# Design review: a minibinder against a helix-turn-helix type 11 domain

The residue that stands out at this site is a phenylalanine on one of the target's strands, part of a patch that also holds a tyrosine, a proline and an aspartate. The target is the helix-turn-helix type 11 domain-containing protein from a Chlamydiia bacterium, and the binder is a 76-residue helical minibinder. Structures and outcomes alike were computed, each effect being the difference between a structure prediction model's interface scores for two designs; nothing was measured.

Target sequence: MQEHPFHLQELFKKGPKVTLTDQEIADALGISVECVRRYRKQDVEQGFIFVDEAHSSYYLSPIGFERVQDLRIRYYRIFS

Starting binder sequence: MSKRLEELLRLAERKARRASPEAVRAVRELVRKIESGKASMHEVLWAAARAAKKIPSLSRREKIELYAAVFKEVKQ

Structure prediction before any mutation:
């Protein structure tokens, strides 16, 4: 079952780079760590995010940005 | 620059030449930013996205691979 895309929108609401551990992401999204790992795997496979494990960082790709932008397009255009 | 990134950039330039002079300039600007070593991850990824937007024949898979190769190159 395909879930709502809001995990990307919520996770990257403050910008395209997030430095959080898996547990911190789980707490922020209100989901289990196993769900975080599953979303991460799916998002990487679809090209929505990149992961820098050495720095506990997640980057929103241009493709991921377009997906989030469908939800927040007016705010990004105003500020960019 | 990795061999895979070089291959993807050559592919992008070939397709850009068939699209427009603007697309070619965008690909060359991307290469310049990568080679400078001074551009931020954000700057390089968005230069790649701007170039890809001007190249309609670049498939979604090719864009994913290009952005991933750019990320790996800039991250080191």
């Amino acid at each position: 079952m395909q879930e709502h895309p809001f995990h990307l929108q919520e996770l990257f609401k403050k910008g395209p780079k997030v430095t959080l551990t898996d547990q911190e992401i789980a707490d922020a999204l209100g989901i289990s760590v196993e769900c975080v790992r599953r979303y991460r795997k799916q998002d990487v496979e679809q090209g929505f995010i990149f992961v820098d494990e050495a720095h506990s960082s997640y980057y929103l790709s241009p493709i991921g940005f377009e997906r989030v932008q469908d939800l927040r397009i007016r705010y990004y255009r105003i500020f960019s | 620059m990795s061999k895979r990134l070089e291959e993807l950039l050559r592919l992008a330039e070939r397709k850009a030449r068939r699209a427009s002079p603007e697309a070619v300039r965008a690909v060359r600007e991307l290469v310049r930013k990568i080679e400078s070593g001074k551009a931020s991850m954000h700057e390089v990824l968005w230069a790649a996205a701007r170039a890809a937007k001007k190249i309609p024949s670049l498939s979604r898979r090719e864009k994913i691979e290009l952005y991933a190769a750019v990320f790996k190159e800039v991250k080191q």

That phenylalanine is the target's Phe50. In the starting model, the binder's helix 4 reached it with Tyr67 and Phe71, and helix 3 with Leu45. Nearby, the binder's Met41 lay on the target's Tyr59, Trp46 on its Pro62 and Phe65, Ala49 on its Pro62, and Ile64 on its Gly47 and Ile63. Each candidate below was compared with the running best at that point.

## 1. L45Q with F71M

Two binder residues changed: Leu45, which lay against the target's Phe50, and Phe71, which covered the target's Phe50, Val51 and Tyr59. Should both changes be made, the model expected recognition of the target to deteriorate greatly, so the starting design remained the running best. The variant was not placed confidently, leaving no new contacts to read. A likely reason is the loss of nonpolar and aromatic surface beside Phe50, though the two changes cannot be separated.

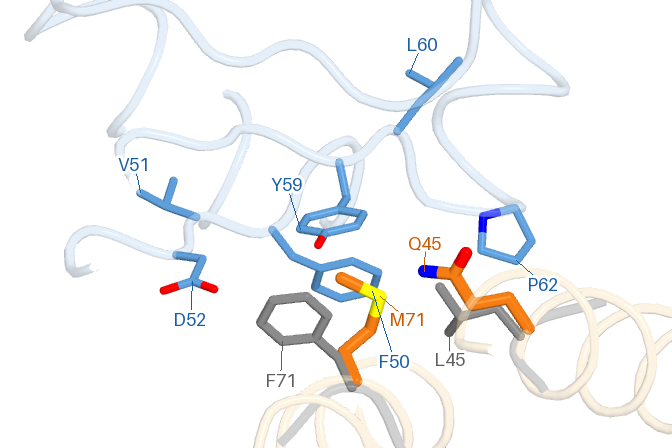
L45Q and F71M laid onto the earlier design's pose, with the old side chains in gray, the new ones in orange and target residues Phe50, Val51, Asp52, Tyr59, Leu60 and Pro62 in blue. Dashes in these pictures mark polar contacts in a single prediction; only those that persist from model to model count as bonds in the text.

## 2. K63R, I64N and F71M

All three changes were on the binder's helix 4. Lys63 made only marginal contact with the target's Ile63, Ile64 sat on the target's Gly47 and Ile63, and Phe71 held its place over Phe50, Val51 and Tyr59. In this binder, the trio was predicted to reduce binding, and the running best did not change. Again no reliable placement emerged. Putting a polar asparagine where isoleucine had met Ile63 may have contributed, but so may either of the other changes.

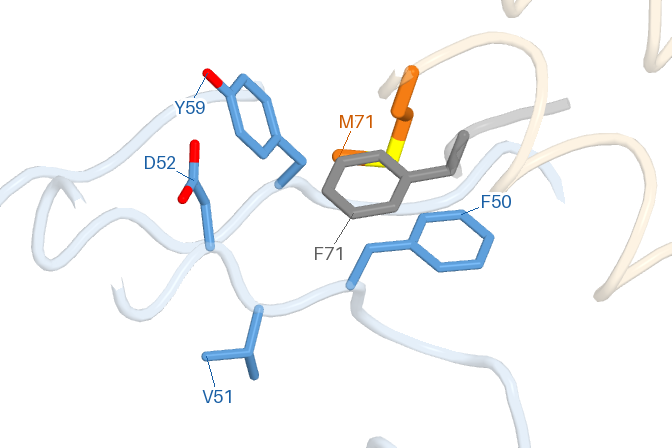
F71M, shown with target residues Phe50, Val51, Asp52 and Tyr59.

## 3. H42L with F71Y

The binder's His42, on helix 3, had no steady contact with the target; Phe71 covered Phe50, Val51 and Tyr59. The pair appeared detrimental to binding in the prediction, and the starting design was kept. Leu42 did gain contact with the target's Pro16 and Tyr59. Tyr71, however, kept only Phe50 as a packing partner, adding a side-chain hydrogen bond to the backbone of Val51, while the binder's Ile64 lost Gly47. The new polar bond perhaps did not repay the lost packing.

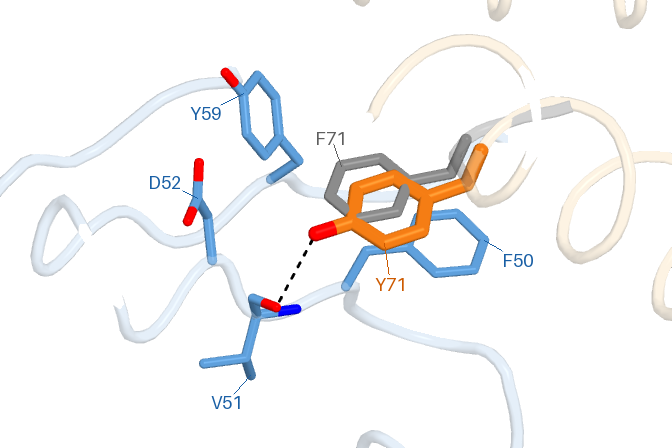
F71Y, shown with target residues Phe50, Val51, Asp52 and Tyr59.

## 4. M41N with A68V

The binder's Met41 rested on the target's Tyr59, and its Ala68 made slight contact with Phe50. Should these two changes be made, recognition was predicted to deteriorate greatly; the running best stood. The model gave no dependable placement. Asparagine is a polar, shorter replacement for a methionine that had met an aromatic ring, which may explain part of the loss, but the share due to A68V is unknown.

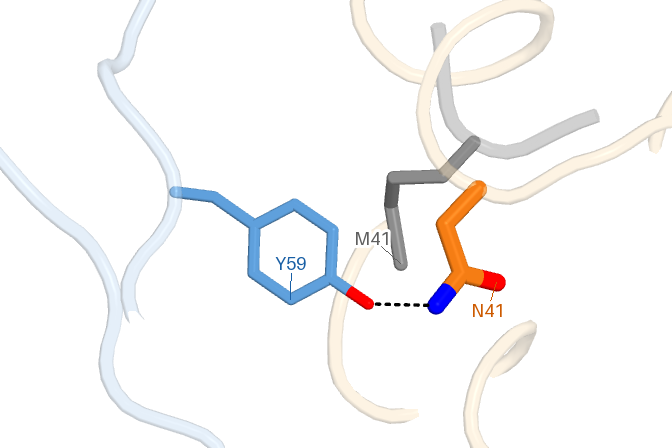
M41N, shown with target residue Tyr59.

## 5. F71A

This change stood alone, removing the ring that the binder's Phe71 laid over the target's Phe50, Val51 and Tyr59. In this binder, F71A was predicted to reduce binding by a large margin, and the starting design was retained. No confident placement survived. Alanine is probably too small to fill the space the ring had occupied.

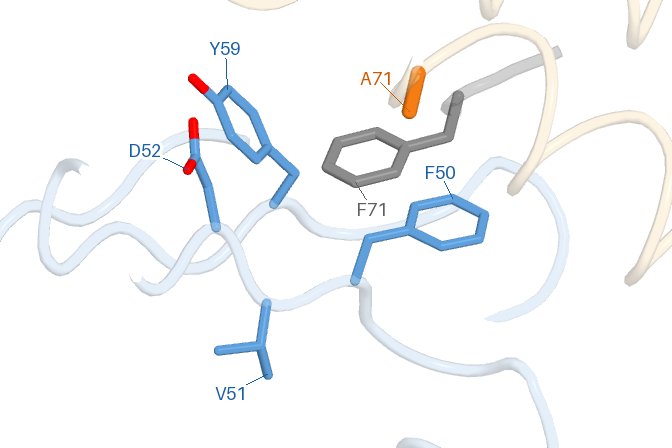
F71A, shown with target residues Phe50, Val51, Asp52 and Tyr59.

## 6. A68K with F71V

The binder's Ala68 was in marginal contact with the target's Phe50, and Phe71 spanned Phe50, Val51 and Tyr59. Together the changes appeared strongly detrimental to predicted binding, so neither was carried forward. The placement was again unreliable. Valine is nonpolar but smaller than phenylalanine and has no ring, a plausible cause; the added charge of Lys68 could also have hurt.

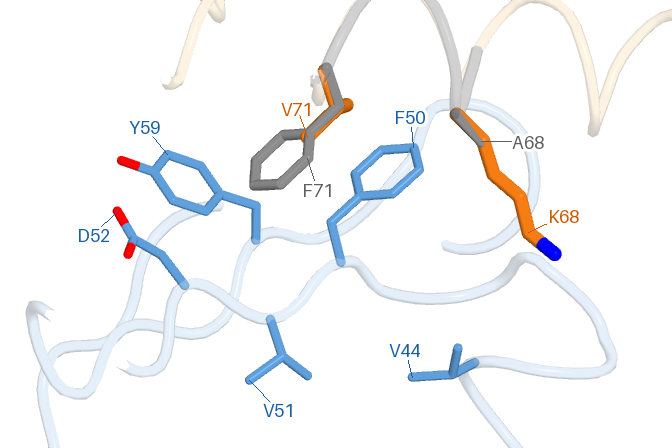
F71V and A68K laid onto the earlier design's pose, with target residues Val44, Phe50, Val51, Asp52 and Tyr59.

## 7. V70I with K75L

Both residues were on the binder's helix 4. Val70 had no steady contact with the target, while Lys75 only grazed its Val51 and Asp52. Should both changes be made, recognition of the target was predicted to improve, and the pair became the running best. Leu75 now packed on Asp52, whereas Ile70 still met nothing on the target. The nonpolar side chain at 75 may have settled better at the edge of the site, but V70I was not tested apart from it.

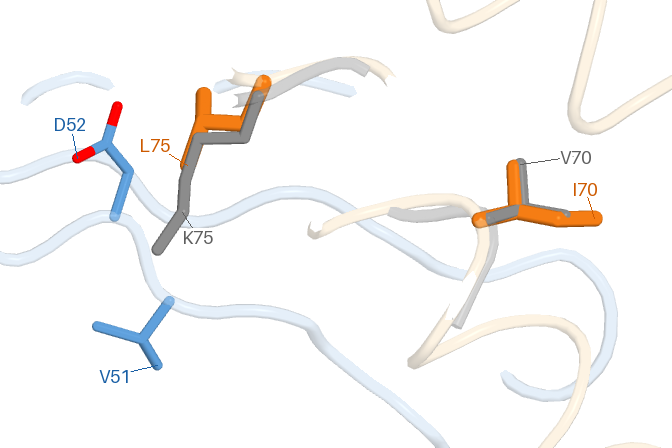
K75L and V70I, shown with target residues Val51 and Asp52.

## 8. F71T

Here the binder's Phe71, over the target's Phe50, Val51 and Tyr59, changed alone to threonine. In this binder, F71T was predicted to reduce binding by a large margin, leaving the running best as it was. No trustworthy placement was found. Threonine is small and partly polar, so it probably could not replace the ring's nonpolar surface.

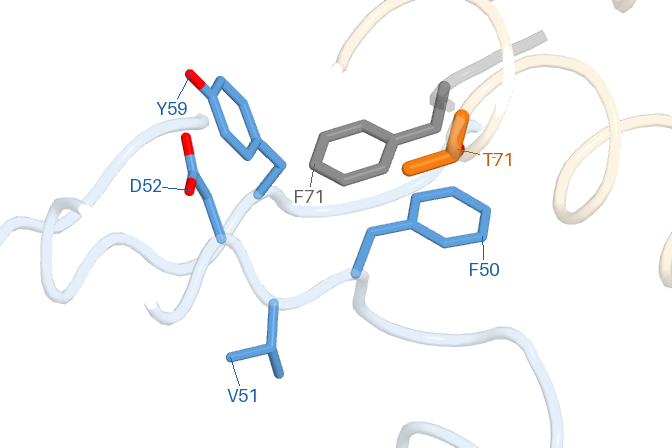
F71T, shown with target residues Phe50, Val51, Asp52 and Tyr59.

## 9. L45F

The binder's Leu45, on helix 3, packed on the target's Phe50, and it was the only residue changed. L45F appeared beneficial to predicted binding and was carried forward as the running best. Phe45 kept Phe50 and extended to the target's Ser61 and Pro62, while the binder's Ala68 also came to pack on Phe50. The larger aromatic side chain likely covered more of the patch.

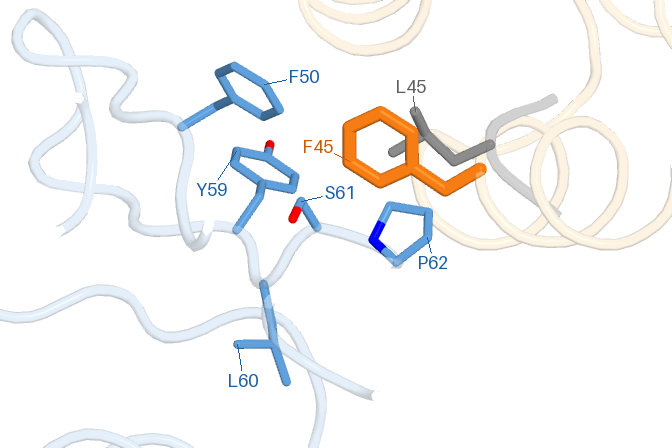
L45F, shown with target residues Phe50, Tyr59, Leu60, Ser61 and Pro62.

## 10. Y67K

The binder's Tyr67 touched the target's Phe50, Pro62 and Ile63. Should Y67K be made, recognition was predicted to deteriorate greatly, and the running best was kept. The model could not place this variant with confidence. A charged, flexible lysine is probably a poor substitute for an aromatic ring among three nonpolar neighbors.

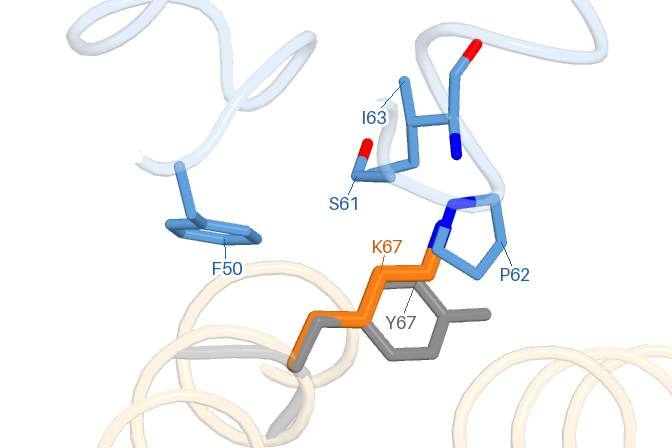
Y67K laid onto the earlier design's pose, with target residues Phe50, Ser61, Pro62 and Ile63.

## 11. F45Q, R60H and L75W

In the binder, Phe45 lay on the target's Phe50, Ser61 and Pro62, the Arg60 side chain hydrogen-bonded to the backbone of the target's Gln46, and Leu75 packed on Asp52. In this binder, the three changes together were predicted to reduce binding by a large margin; none was kept. With no confident placement, the contacts cannot apportion the blame. Loss of the aromatic surface at 45 is one likely contributor.

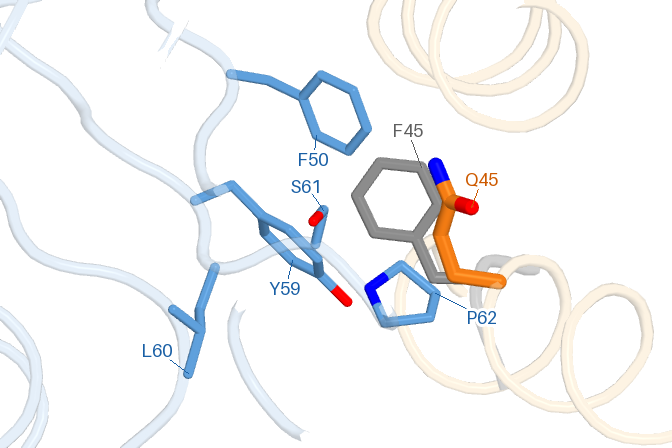
F45Q, shown with target residues Phe50, Tyr59, Leu60, Ser61 and Pro62.

## 12. L30V

Leu30, on the binder's helix 2, had no steady contact with the target. L30V appeared beneficial to predicted binding and became part of the running best. Val30 met nothing on the target either. Elsewhere, the binder's His42 side chain gained a hydrogen bond to the backbone of the target's Leu60, and Trp46 packed on Pro62. The effect was presumably indirect, perhaps a small shift of the helices.

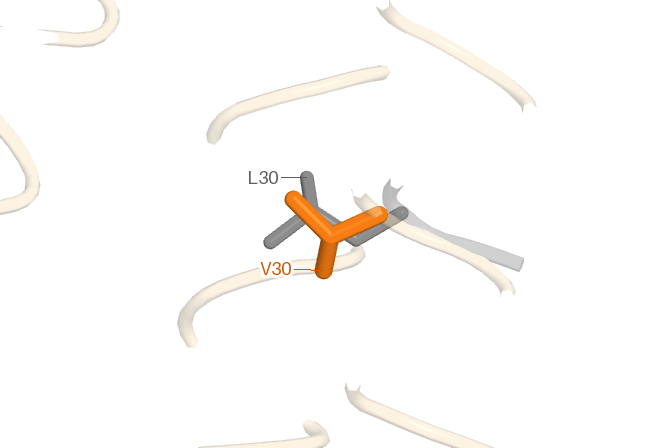
L30V, where no target residue lies close enough to be drawn.

## 13. F71Y

By now the binder's Phe71 packed on the target's Asp52 as well as Phe50, Val51 and Tyr59. Tyrosine was tried here alone. Should F71Y be made, recognition was predicted to deteriorate greatly, and phenylalanine stayed. Tyr71 kept Phe50 and Tyr59 but lost Val51 and Asp52, and the binder's His42 lost its contacts with the target's Pro16, Tyr59 and Leu60. The added hydroxyl probably suited this nonpolar position badly.

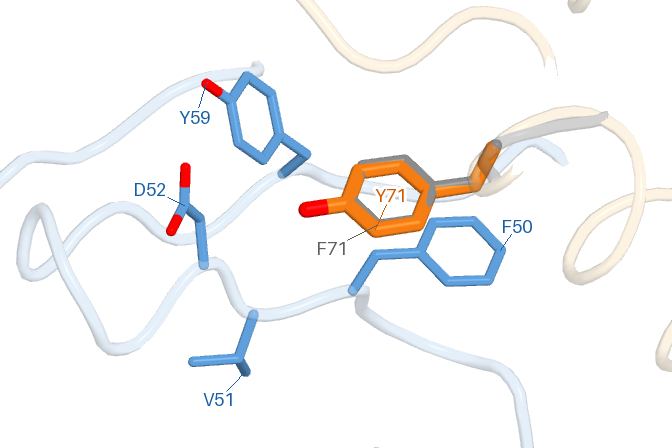
F71Y, with the old binder laid onto the new pose, and target residues Phe50, Val51, Asp52 and Tyr59.

## 14. H42F, W46Q and F71A

The binder's His42 packed on the target's Pro16 and Tyr59 and hydrogen-bonded to Leu60's backbone; Trp46 covered Pro62 and Phe65; Phe71 covered Phe50, Val51, Asp52 and Tyr59. In this binder, the combination was predicted to reduce binding by a large margin, and the running best was unchanged. Phe42 kept the packing but not the hydrogen bond, Gln46 had no steady target contact, and Ala71 retained only Phe50. Losing two aromatic side chains at once is the likeliest cause.

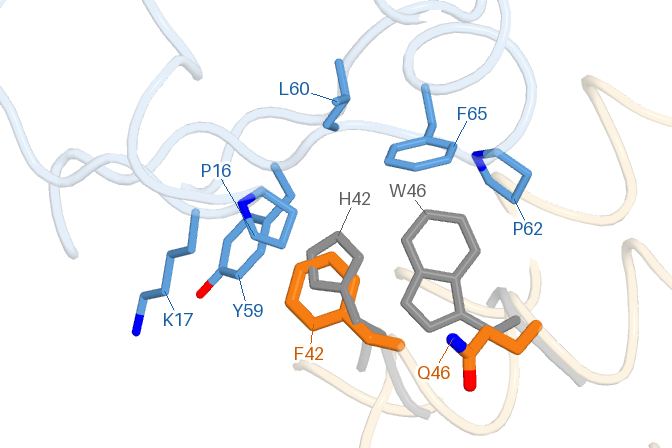
H42F and W46Q, shown with target residues Pro16, Lys17, Tyr59, Leu60, Pro62 and Phe65.

## 15. A19Q, V44A and Y67F

The binder's Ala19 and Val44 had no steady contact with the target; Tyr67 packed on Phe50, Pro62 and Ile63. Together the changes appeared beneficial to predicted binding and were carried forward as the running best. Phe67 kept all three partners. The binder's Ile64 exchanged the target's Ile63 for Gln46, and His42 lost Tyr59 and its bond to Leu60. Dropping a hydroxyl among nonpolar neighbors may have helped, but no single change can take the credit.

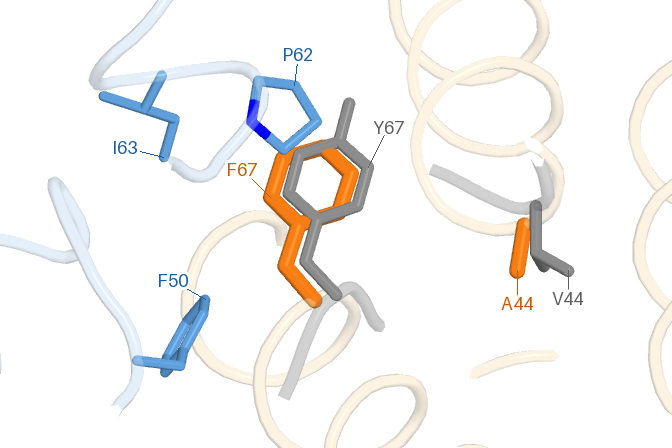
Y67F and V44A, shown with target residues Phe50, Pro62 and Ile63.

## 16. L75R

The binder's Leu75 packed on the target's Asp52, and it alone was changed. Should L75R be made, recognition was predicted to deteriorate greatly, so leucine was retained. Arg75 still packed on Asp52, and the only listed loss was the binder's Ile64 contact with Gln46. Opposite charges might have been expected to help here, and the contacts do not explain why they did not.

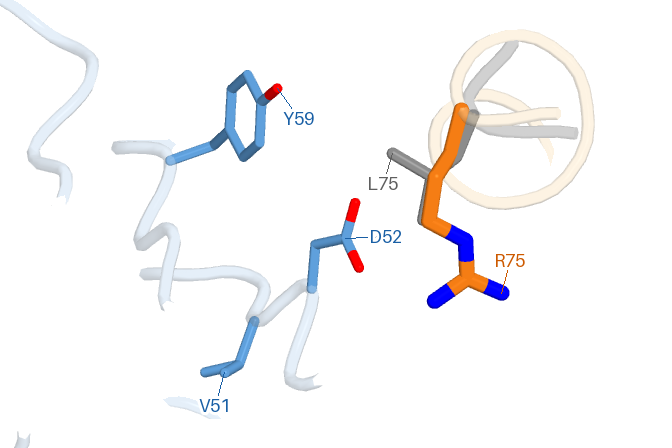
L75R, shown with target residues Val51, Asp52 and Tyr59.

## The overall best design

The design standing after candidate 15 was the overall best, predicted to be far better than the start. It carried A19Q, L30V, V44A, L45F, Y67F, V70I and K75L.

Final binder sequence: MSKRLEELLRLAERKARRQSPEAVRAVREVVRKIESGKASMHEAFWAAARAAKKIPSLSRREKIELFAAIFKEVLQ

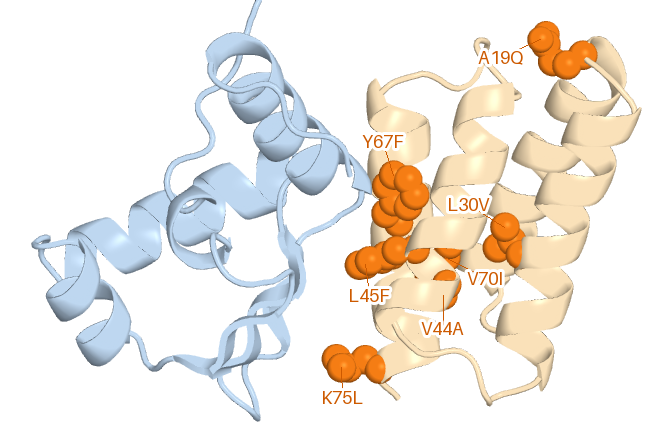
The whole final complex, with the target in pale blue, the binder in pale orange and the side chains that differ from the start as orange spheres.

## What this target wants from a binder

The predictions favor an aromatic, nonpolar face built from the binder's helices 3 and 4 around the target's Phe50. Position 71 gave the clearest lesson: phenylalanine was preferred, and alanine, threonine and tyrosine each failed alone. Methionine and valine also fared badly, though only alongside other changes.

At 45, phenylalanine was favored over leucine; glutamine appeared only in losing combinations. At 67, an aromatic ring was favored and lysine strongly disfavored, while any advantage of phenylalanine over tyrosine remains unproven. At 75, leucine was favored over arginine despite the neighboring Asp52, so a positive charge there is best avoided; its gain over lysine came together with V70I.

Evidence elsewhere is thinner. Keeping Met41 against Tyr59, Trp46 against Phe65, Ile64 near Gln46 and Gly47, a small Ala68 beside Phe50, and Arg60 bonded to Gln46's backbone is the cautious choice, since changes at these positions were tried only in losing combinations. Finally, L30V shows that a residue away from the interface can matter to the prediction, so such positions deserve testing too.